User: The target is an AraC effector-binding domain-containing protein from Gammaproteobacteria.

Target sequence: MEVVEVKGFEIQGLILRTRNEIEMNPETANIPKHVEYVDSNLVIDYQSGARAYSVYCNYESDVNGYFDVLMGSNEVSSSNIELSSVSVVSGSYLKFESEGEFPTAVIAAWQSVWSYFGSPNCAHERAYTTDFEQYDSATKVSVYIALK

Starting minibinder: MRYRVRAREERLSPDSGYVHVWAEDERNEPVGYVGFYRRRRGNDILLRPFVFPKDYSSPELVELLLRELERYA

This is the structural model for those sequences.
């Protein structure tokens, strides 16, 4: 993991408002349906240099309160429906990279996030401004966690 | 703490569906959930973990969820 400075940028996509209590139970979770909804309605041209993103934003507090999840891209080729836009906030982020087969590599990146911020010796504090997943390739993902 | 890990595949169409993997505690309360959406037309989309409970940060819980998930990936 590595502290990096991120210059703000915009992501277009489809937005869902949720919280962890809803998402911990497969009978109530909304994120799985949102993933399929995005997949059915957006086209991303990866060969043009566009990448898929998930952006977590508009936190009421932390993940135990309500927050938005926008799933989309820095450049959407086409879509069947109107898109929302969110800005990734400029600032310091902690970057967690993972490489390997999906979905395991993505969950491993989040495991590293939870391990680090759950550690009693964690040297950083989360800002809860914007956090995001950047899909670098078919086998590599980077999770960026905003720091105070 | 002892966790019971469960899994379920949910087919949406001939070429798409979900894999759900979740854990329950001794009171049958959900304490963690991972999984993924899968679509065969060259675009598999991972279902994301989204839980931050005190027990979810347990290395044992996360390892149990990931081991079960690997059976479907």
């Amino acid at each position: 993991m590595e502290v990096v400075e991120v210059k703000g940028f915009e992501i277009q996509g489809l937005i869902l408002r949720t919280r962890n209590e809803i998402e911990m139970n497969p009978e109530t979770a909304n994120i799985p349906k949102h993933v399929e909804y995005v997949d059915s309605n957006l086209v991303i041209d990866y060969q043009s240099g566009a990448r898929a993103y998930s952006v977590y934003c508009n936190y009421e507090s932390d993940v135990n309160g309500y927050f938005d999840v926008l799933m989309g891209s820095n450049e959407v080729s086409s879509s069947n429906i109107e898109l929302s836009s969110v800005s990734v906030v400029s600032g310091s982020y902690l970057k967690f990279e993972s490489e390997g087969e999906f979905p395991t590599a993505v969950i491993a990146a989040w495991q590293s996030v939870w391990s680090y911020f759950g550690s009693p010796n964690c040297a950083h504090e989360r800002a809860y401004t914007t956090d995001f997943e950047q899909y670098d390739s078919a086998t590599k993902v980077s999770v960026y966690i905003a720091l105070k | 703490m002892r966790y019971r890990v469960r899994a379920r595949e949910e087919r949406l169409s001939p070429d798409s569906g979900y894999v759900h993997v979740w854990a329950e505690d001794e009171r049958n309360e959900p304490v963690g959930y991972v999984g993924f959406y899968r679509r065969r037309r060259g675009n598999d989309i991972l279902l994301r973990p989204f839980v931050f409970p005190k027990d979810y940060s347990s290395p044992e819980l996360v390892e149990l969820l990931l081991r079960e998930l690997e059976r479907y990936a």

Model: Every structure and binding outcome here is predicted from a modeled, scored interface, not measured.

User: What does A73M do?

Model: It is predicted to leave binding about unchanged. Met73, at the binder's C-terminus, rests on target Pro103 just as alanine does, so the longer side chain finds no new partner. The starting design remains the current lead.

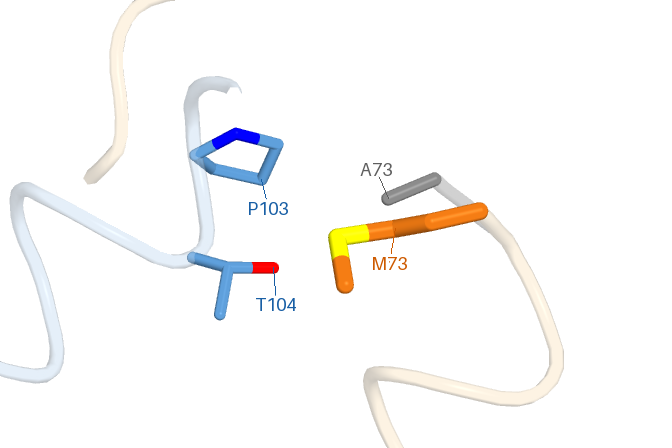
A73M beside target Pro103 and Thr104, with the old side chain gray, the new one orange and target residues blue. These views use one predicted model apiece and draw its polar contacts as dashes; the discussion ignores those that don't recur across predictions.

User: What about Y33F?

Model: This mutant is inferior by the score. Tyr33, on the binder's third strand, lies against target Met24, Pro26, Ala29 and Pro32. Phenylalanine meets target Asn20, Glu23 and Met24 in a shifted pose. The hydroxyl may help position the ring, although it has no evident hydrogen bond to the target.

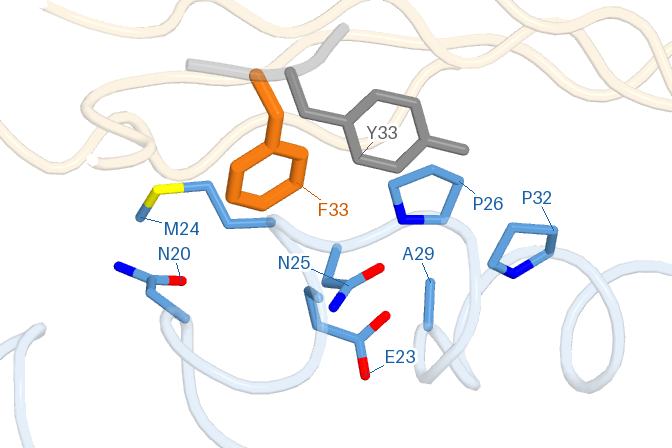
Y33F with target Asn20, Glu23, Met24, Pro26, Ala29 and Pro32.

User: And Y37H, on the same strand?

Model: It is expected to be a far weaker binder. Binder Tyr37 covers target Val35, Glu36 and Asp39 and hydrogen-bonds to Asp39. Histidine keeps Val35 but bonds to Glu36 instead, and the binder moves. The smaller ring probably cannot span this stretch of helix.

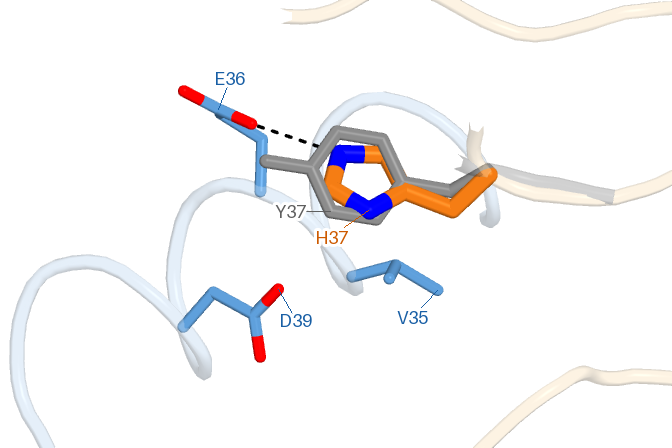
Y37H with target Val35, Glu36 and Asp39.

User: How does F36I fare?

Model: It is predicted to diminish binding sharply. Both side chains touch target Pro103 from the third strand, but binder Ala73 loses that proline and binder Arg39 stops packing against target Asp39. A flat aromatic face may suit the proline ring better than a branched chain does.

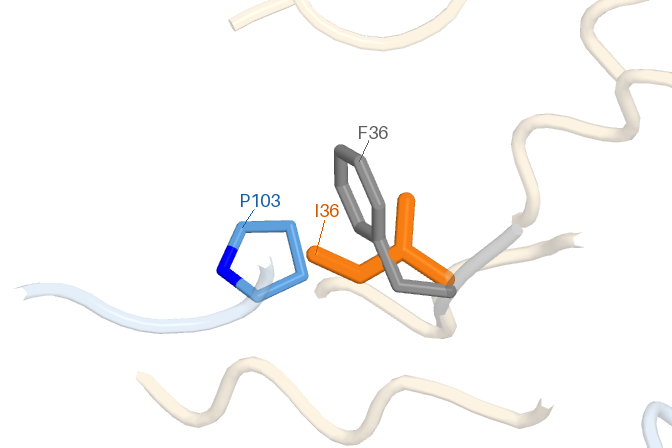
F36I beside target Pro103.

User: What happens with Y33L?

Model: The mutant is expected to be a weaker binder. Leucine retains target Met24 and Pro26 but gives up Ala29 and Pro32, and binder Tyr18 loses its hydrogen bond to the Pro32 backbone. Taken with Y33F, this suggests that hydrophobicity alone cannot replace tyrosine here.

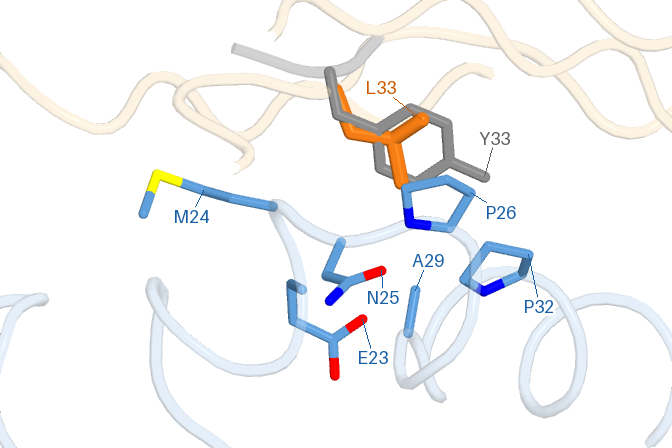
Y33L with target Met24, Pro26, Ala29 and Pro32.

User: What is the effect of P53L?

Model: It is predicted to boost binding, and the mutant becomes the current lead. Pro53, on the binder's fourth strand, has no lasting target contact. Leu53 packs against target Trp114, and its backbone hydrogen-bonds to target Asn20. Replacing proline frees the backbone and here adds nonpolar reach, and either could contribute.

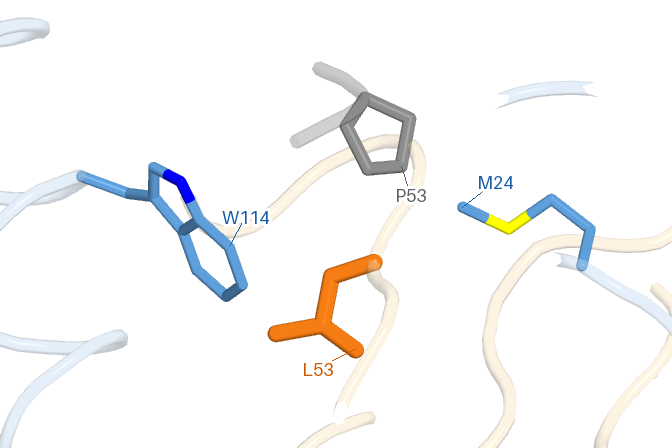
P53L near target Met24 and Trp114, with the old binder overlaid on the new pose.

User: With Leu53 in place, what does Y18D do?

Model: It is inferior by the score. Tyr18, on the binder's second strand, leans on target Pro32 and hydrogen-bonds to its backbone. Aspartate makes no persistent contact, probably because it is too short and too polar to take over either role.

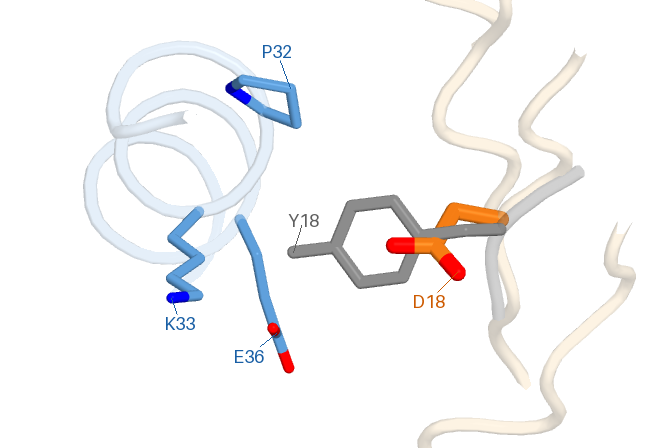
Y18D with target Pro32, Lys33 and Glu36.

User: How about R41Y?

Model: This mutation is predicted to diminish binding. In the current lead, third-strand Arg41 forms a salt bridge with target Asp39 and a hydrogen bond to its backbone. Tyrosine still hydrogen-bonds to that aspartate but cannot pair with its charge, which likely accounts for some of the loss.

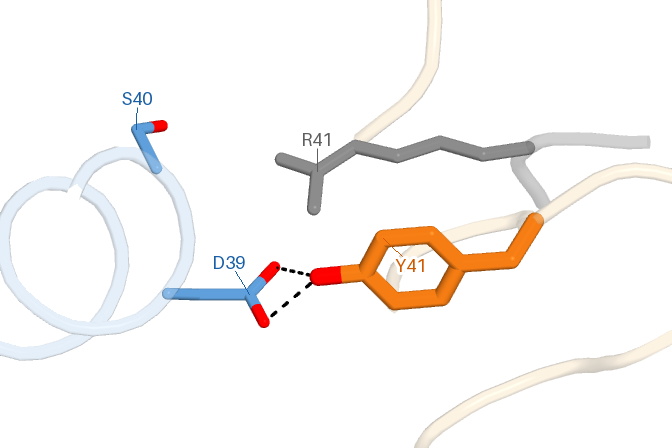
R41Y beside target Asp39 and Ser40.

User: And R39D?

Model: A much weaker binder is expected. Binder Arg39, on the same strand, also makes a salt bridge with target Asp39 and packs against it. The mutation puts two negative charges close together, and their repulsion plausibly drives the accompanying change of pose.

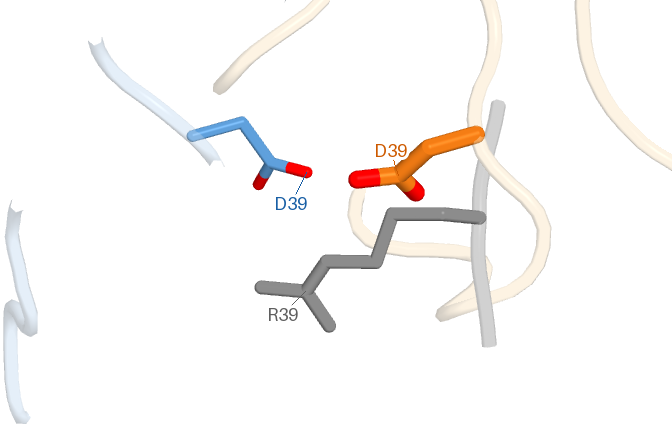
R39D beside target Asp39.

User: What does R39L give?

Model: It is far inferior by the score. Leucine only grazes target Asp39, and other contacts disappear, including binder Leu53 with target Trp114. Since a neutral replacement is also costly, the arginine's salt bridge appears valuable in itself.

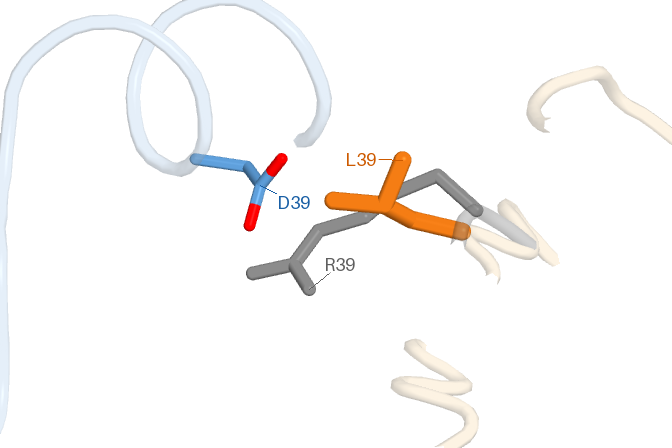
R39L beside target Asp39.

User: How does H20W compare with the current lead?

Model: It is predicted to diminish binding greatly. His20, on the binder's second strand, touches target Pro26, while tryptophan also reaches Ala29 and Pro32. However, binder Tyr33 loses target Met24 and Asn25, and binder Tyr18 loses its hydrogen bond. The large ring may crowd neighbors that already occupy this surface.

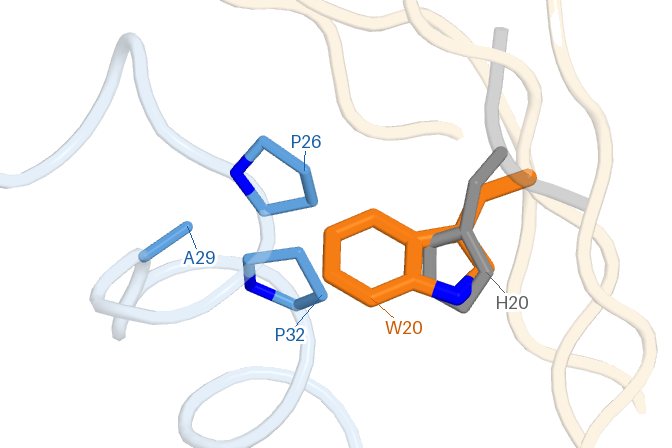
H20W with target Pro26, Ala29 and Pro32.

User: What about V62A, in the binder's helix?

Model: It is expected to be a weaker binder. Alanine touches target Gln111 as valine does, but the pose changes and binder Tyr33 loses target Asn25 and Pro26. Valine's bulk may help seat the helix, though the local contact does not explain the result.

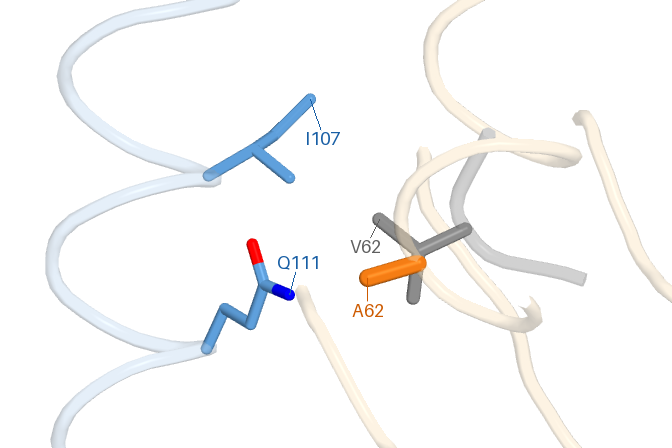
V62A with target Ile107 and Gln111.

User: What happens with Y56K?

Model: This mutant is superior by the score and becomes the current lead. Tyr56, in a binder loop, sits against target Gly118, whereas lysine lies against target Trp114. Lysine's long chain and positive charge can both suit an aromatic face, which may explain the gain.

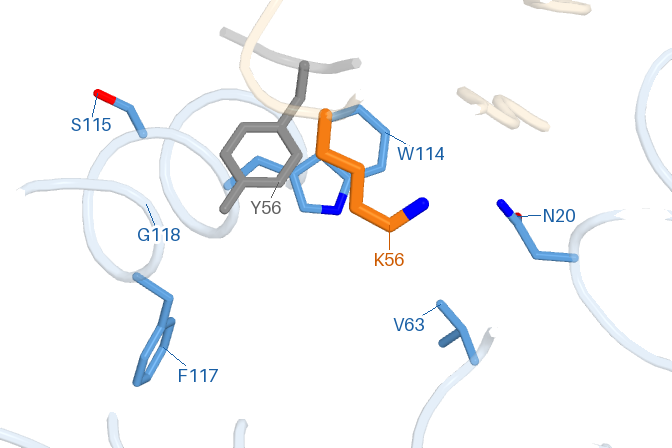
Y56K with target residues including Trp114, Phe117 and Gly118.

User: With Leu53 and Lys56 carried forward, what does M1R do?

Model: It is predicted to diminish binding. Neither residue holds a target contact from the binder's N-terminus. The binder settles differently, losing its Tyr18 hydrogen bond and the contact of its Trp22 with target Asn25, but the contacts do not reveal why.

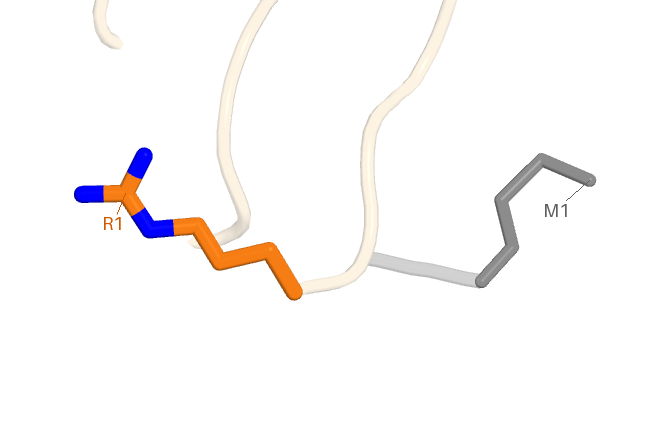
M1R with the old binder overlaid on the new pose and no target residue near enough to draw.

User: And V51I?

Model: It is about level by the score, so the current lead keeps valine. Val51, on the binder's fourth strand, nestles against target Ile107, Trp110 and Trp114. Isoleucine keeps Ile107 and Trp114 but loses Trp110. This hydrophobic patch seems to tolerate the extra carbon without rewarding it.

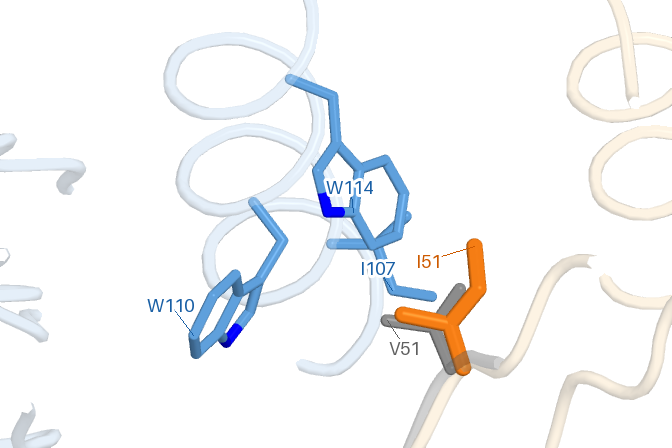
V51I with target Ile107, Trp110 and Trp114.

User: What about its neighbor, F52V?

Model: The mutant is inferior by the score. Binder Phe52 contacts target Glu23, Ile31 and Pro32. Valine instead meets target Asn20, Met24 and Trp114 as the binder repositions, suggesting that the ring's reach helps hold the original placement.

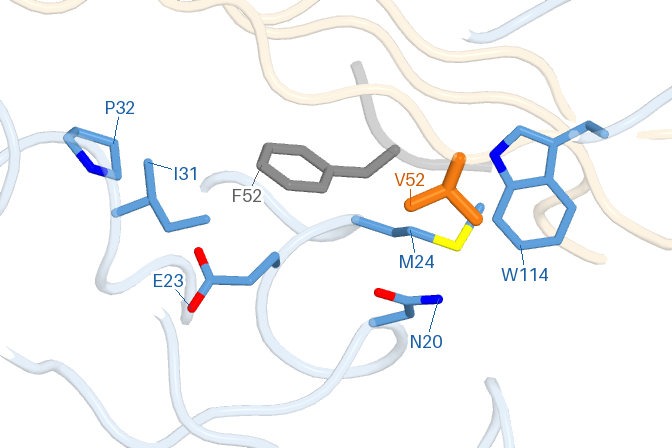
F52V with target Asn20, Glu23, Met24, Ile31, Pro32 and Trp114.

User: How does L12V fare?

Model: It is expected to bind about equally well and is not carried forward. Either side chain touches target Glu36 from the binder's first strand. Binder Tyr18 gains a hydrogen bond to Glu36 while binder Tyr37 loses one to target Asp39, and these changes may offset each other.

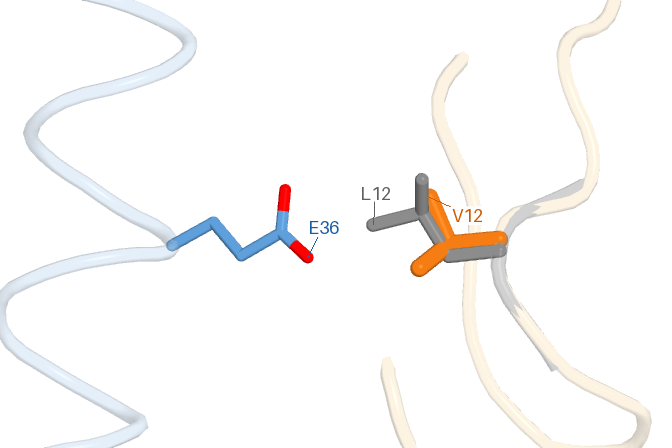
L12V beside target Glu36.

User: What does V34W do?

Model: It is predicted to diminish binding severely. Val34, on the binder's third strand, hardly reaches target Ile107, while tryptophan packs against both Ile107 and Trp114. Yet binder Arg39 and Arg41 each lose a contact with target Asp39, and binder Phe52 loses target Pro32. The added bulk may pry other parts of the interface apart.

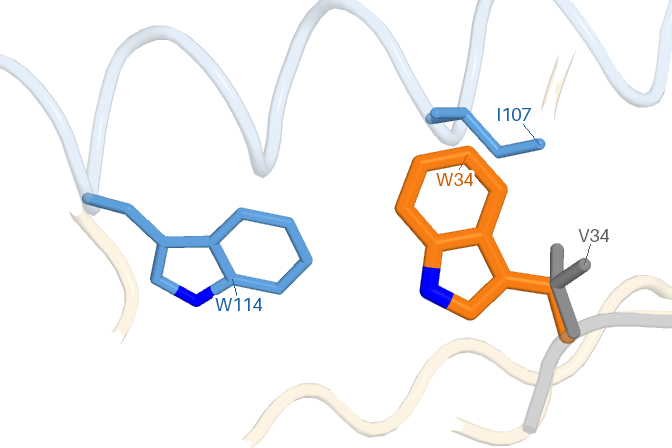
V34W with target Ile107 and Trp114.

User: Which design is best overall, and what does this target want from a binder?

Model: The best is P53L/Y56K, which is expected to be a far stronger binder than the starting design and has a confidently predicted interface.

Final sequence: MRYRVRAREERLSPDSGYVHVWAEDERNEPVGYVGFYRRRRGNDILLRPFVFLKDKSSPELVELLLRELERYA

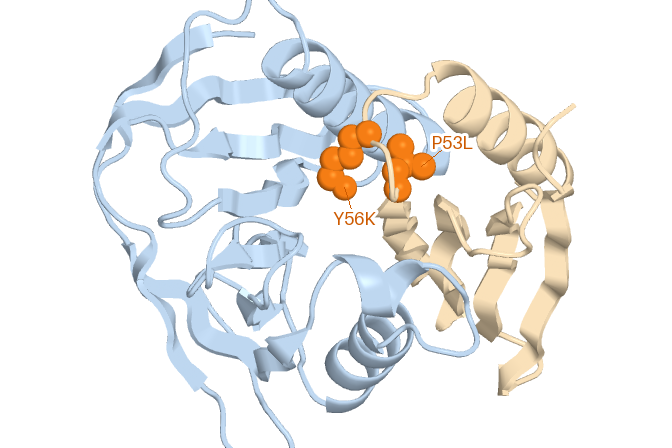
The final complex, with the target pale blue, the binder pale orange and the P53L/Y56K side chains as orange spheres.

The predictions favor binder aromatics along the target surface from Glu23 to Pro32: tyrosines at 18 and 33, and phenylalanine at 52. Around target Asp39, they favor binder Tyr37 for packing and hydrogen bonding, with Arg39 and Arg41 supplying positive charge. Against target Pro103, binder position 36 does much better with phenylalanine than with isoleucine.

Both predicted gains add a contact with target Trp114, through binder Leu53 and Lys56. Valine or isoleucine at binder position 51 serves the same patch, and valine is preferred to alanine at 62, against target Gln111.

The predictions disfavor an acidic side chain facing target Asp39, removal of either salt bridge, and trimming of the aromatics above. They also disfavor tryptophan at binder positions 20 and 34, where new local contacts come at the expense of established ones.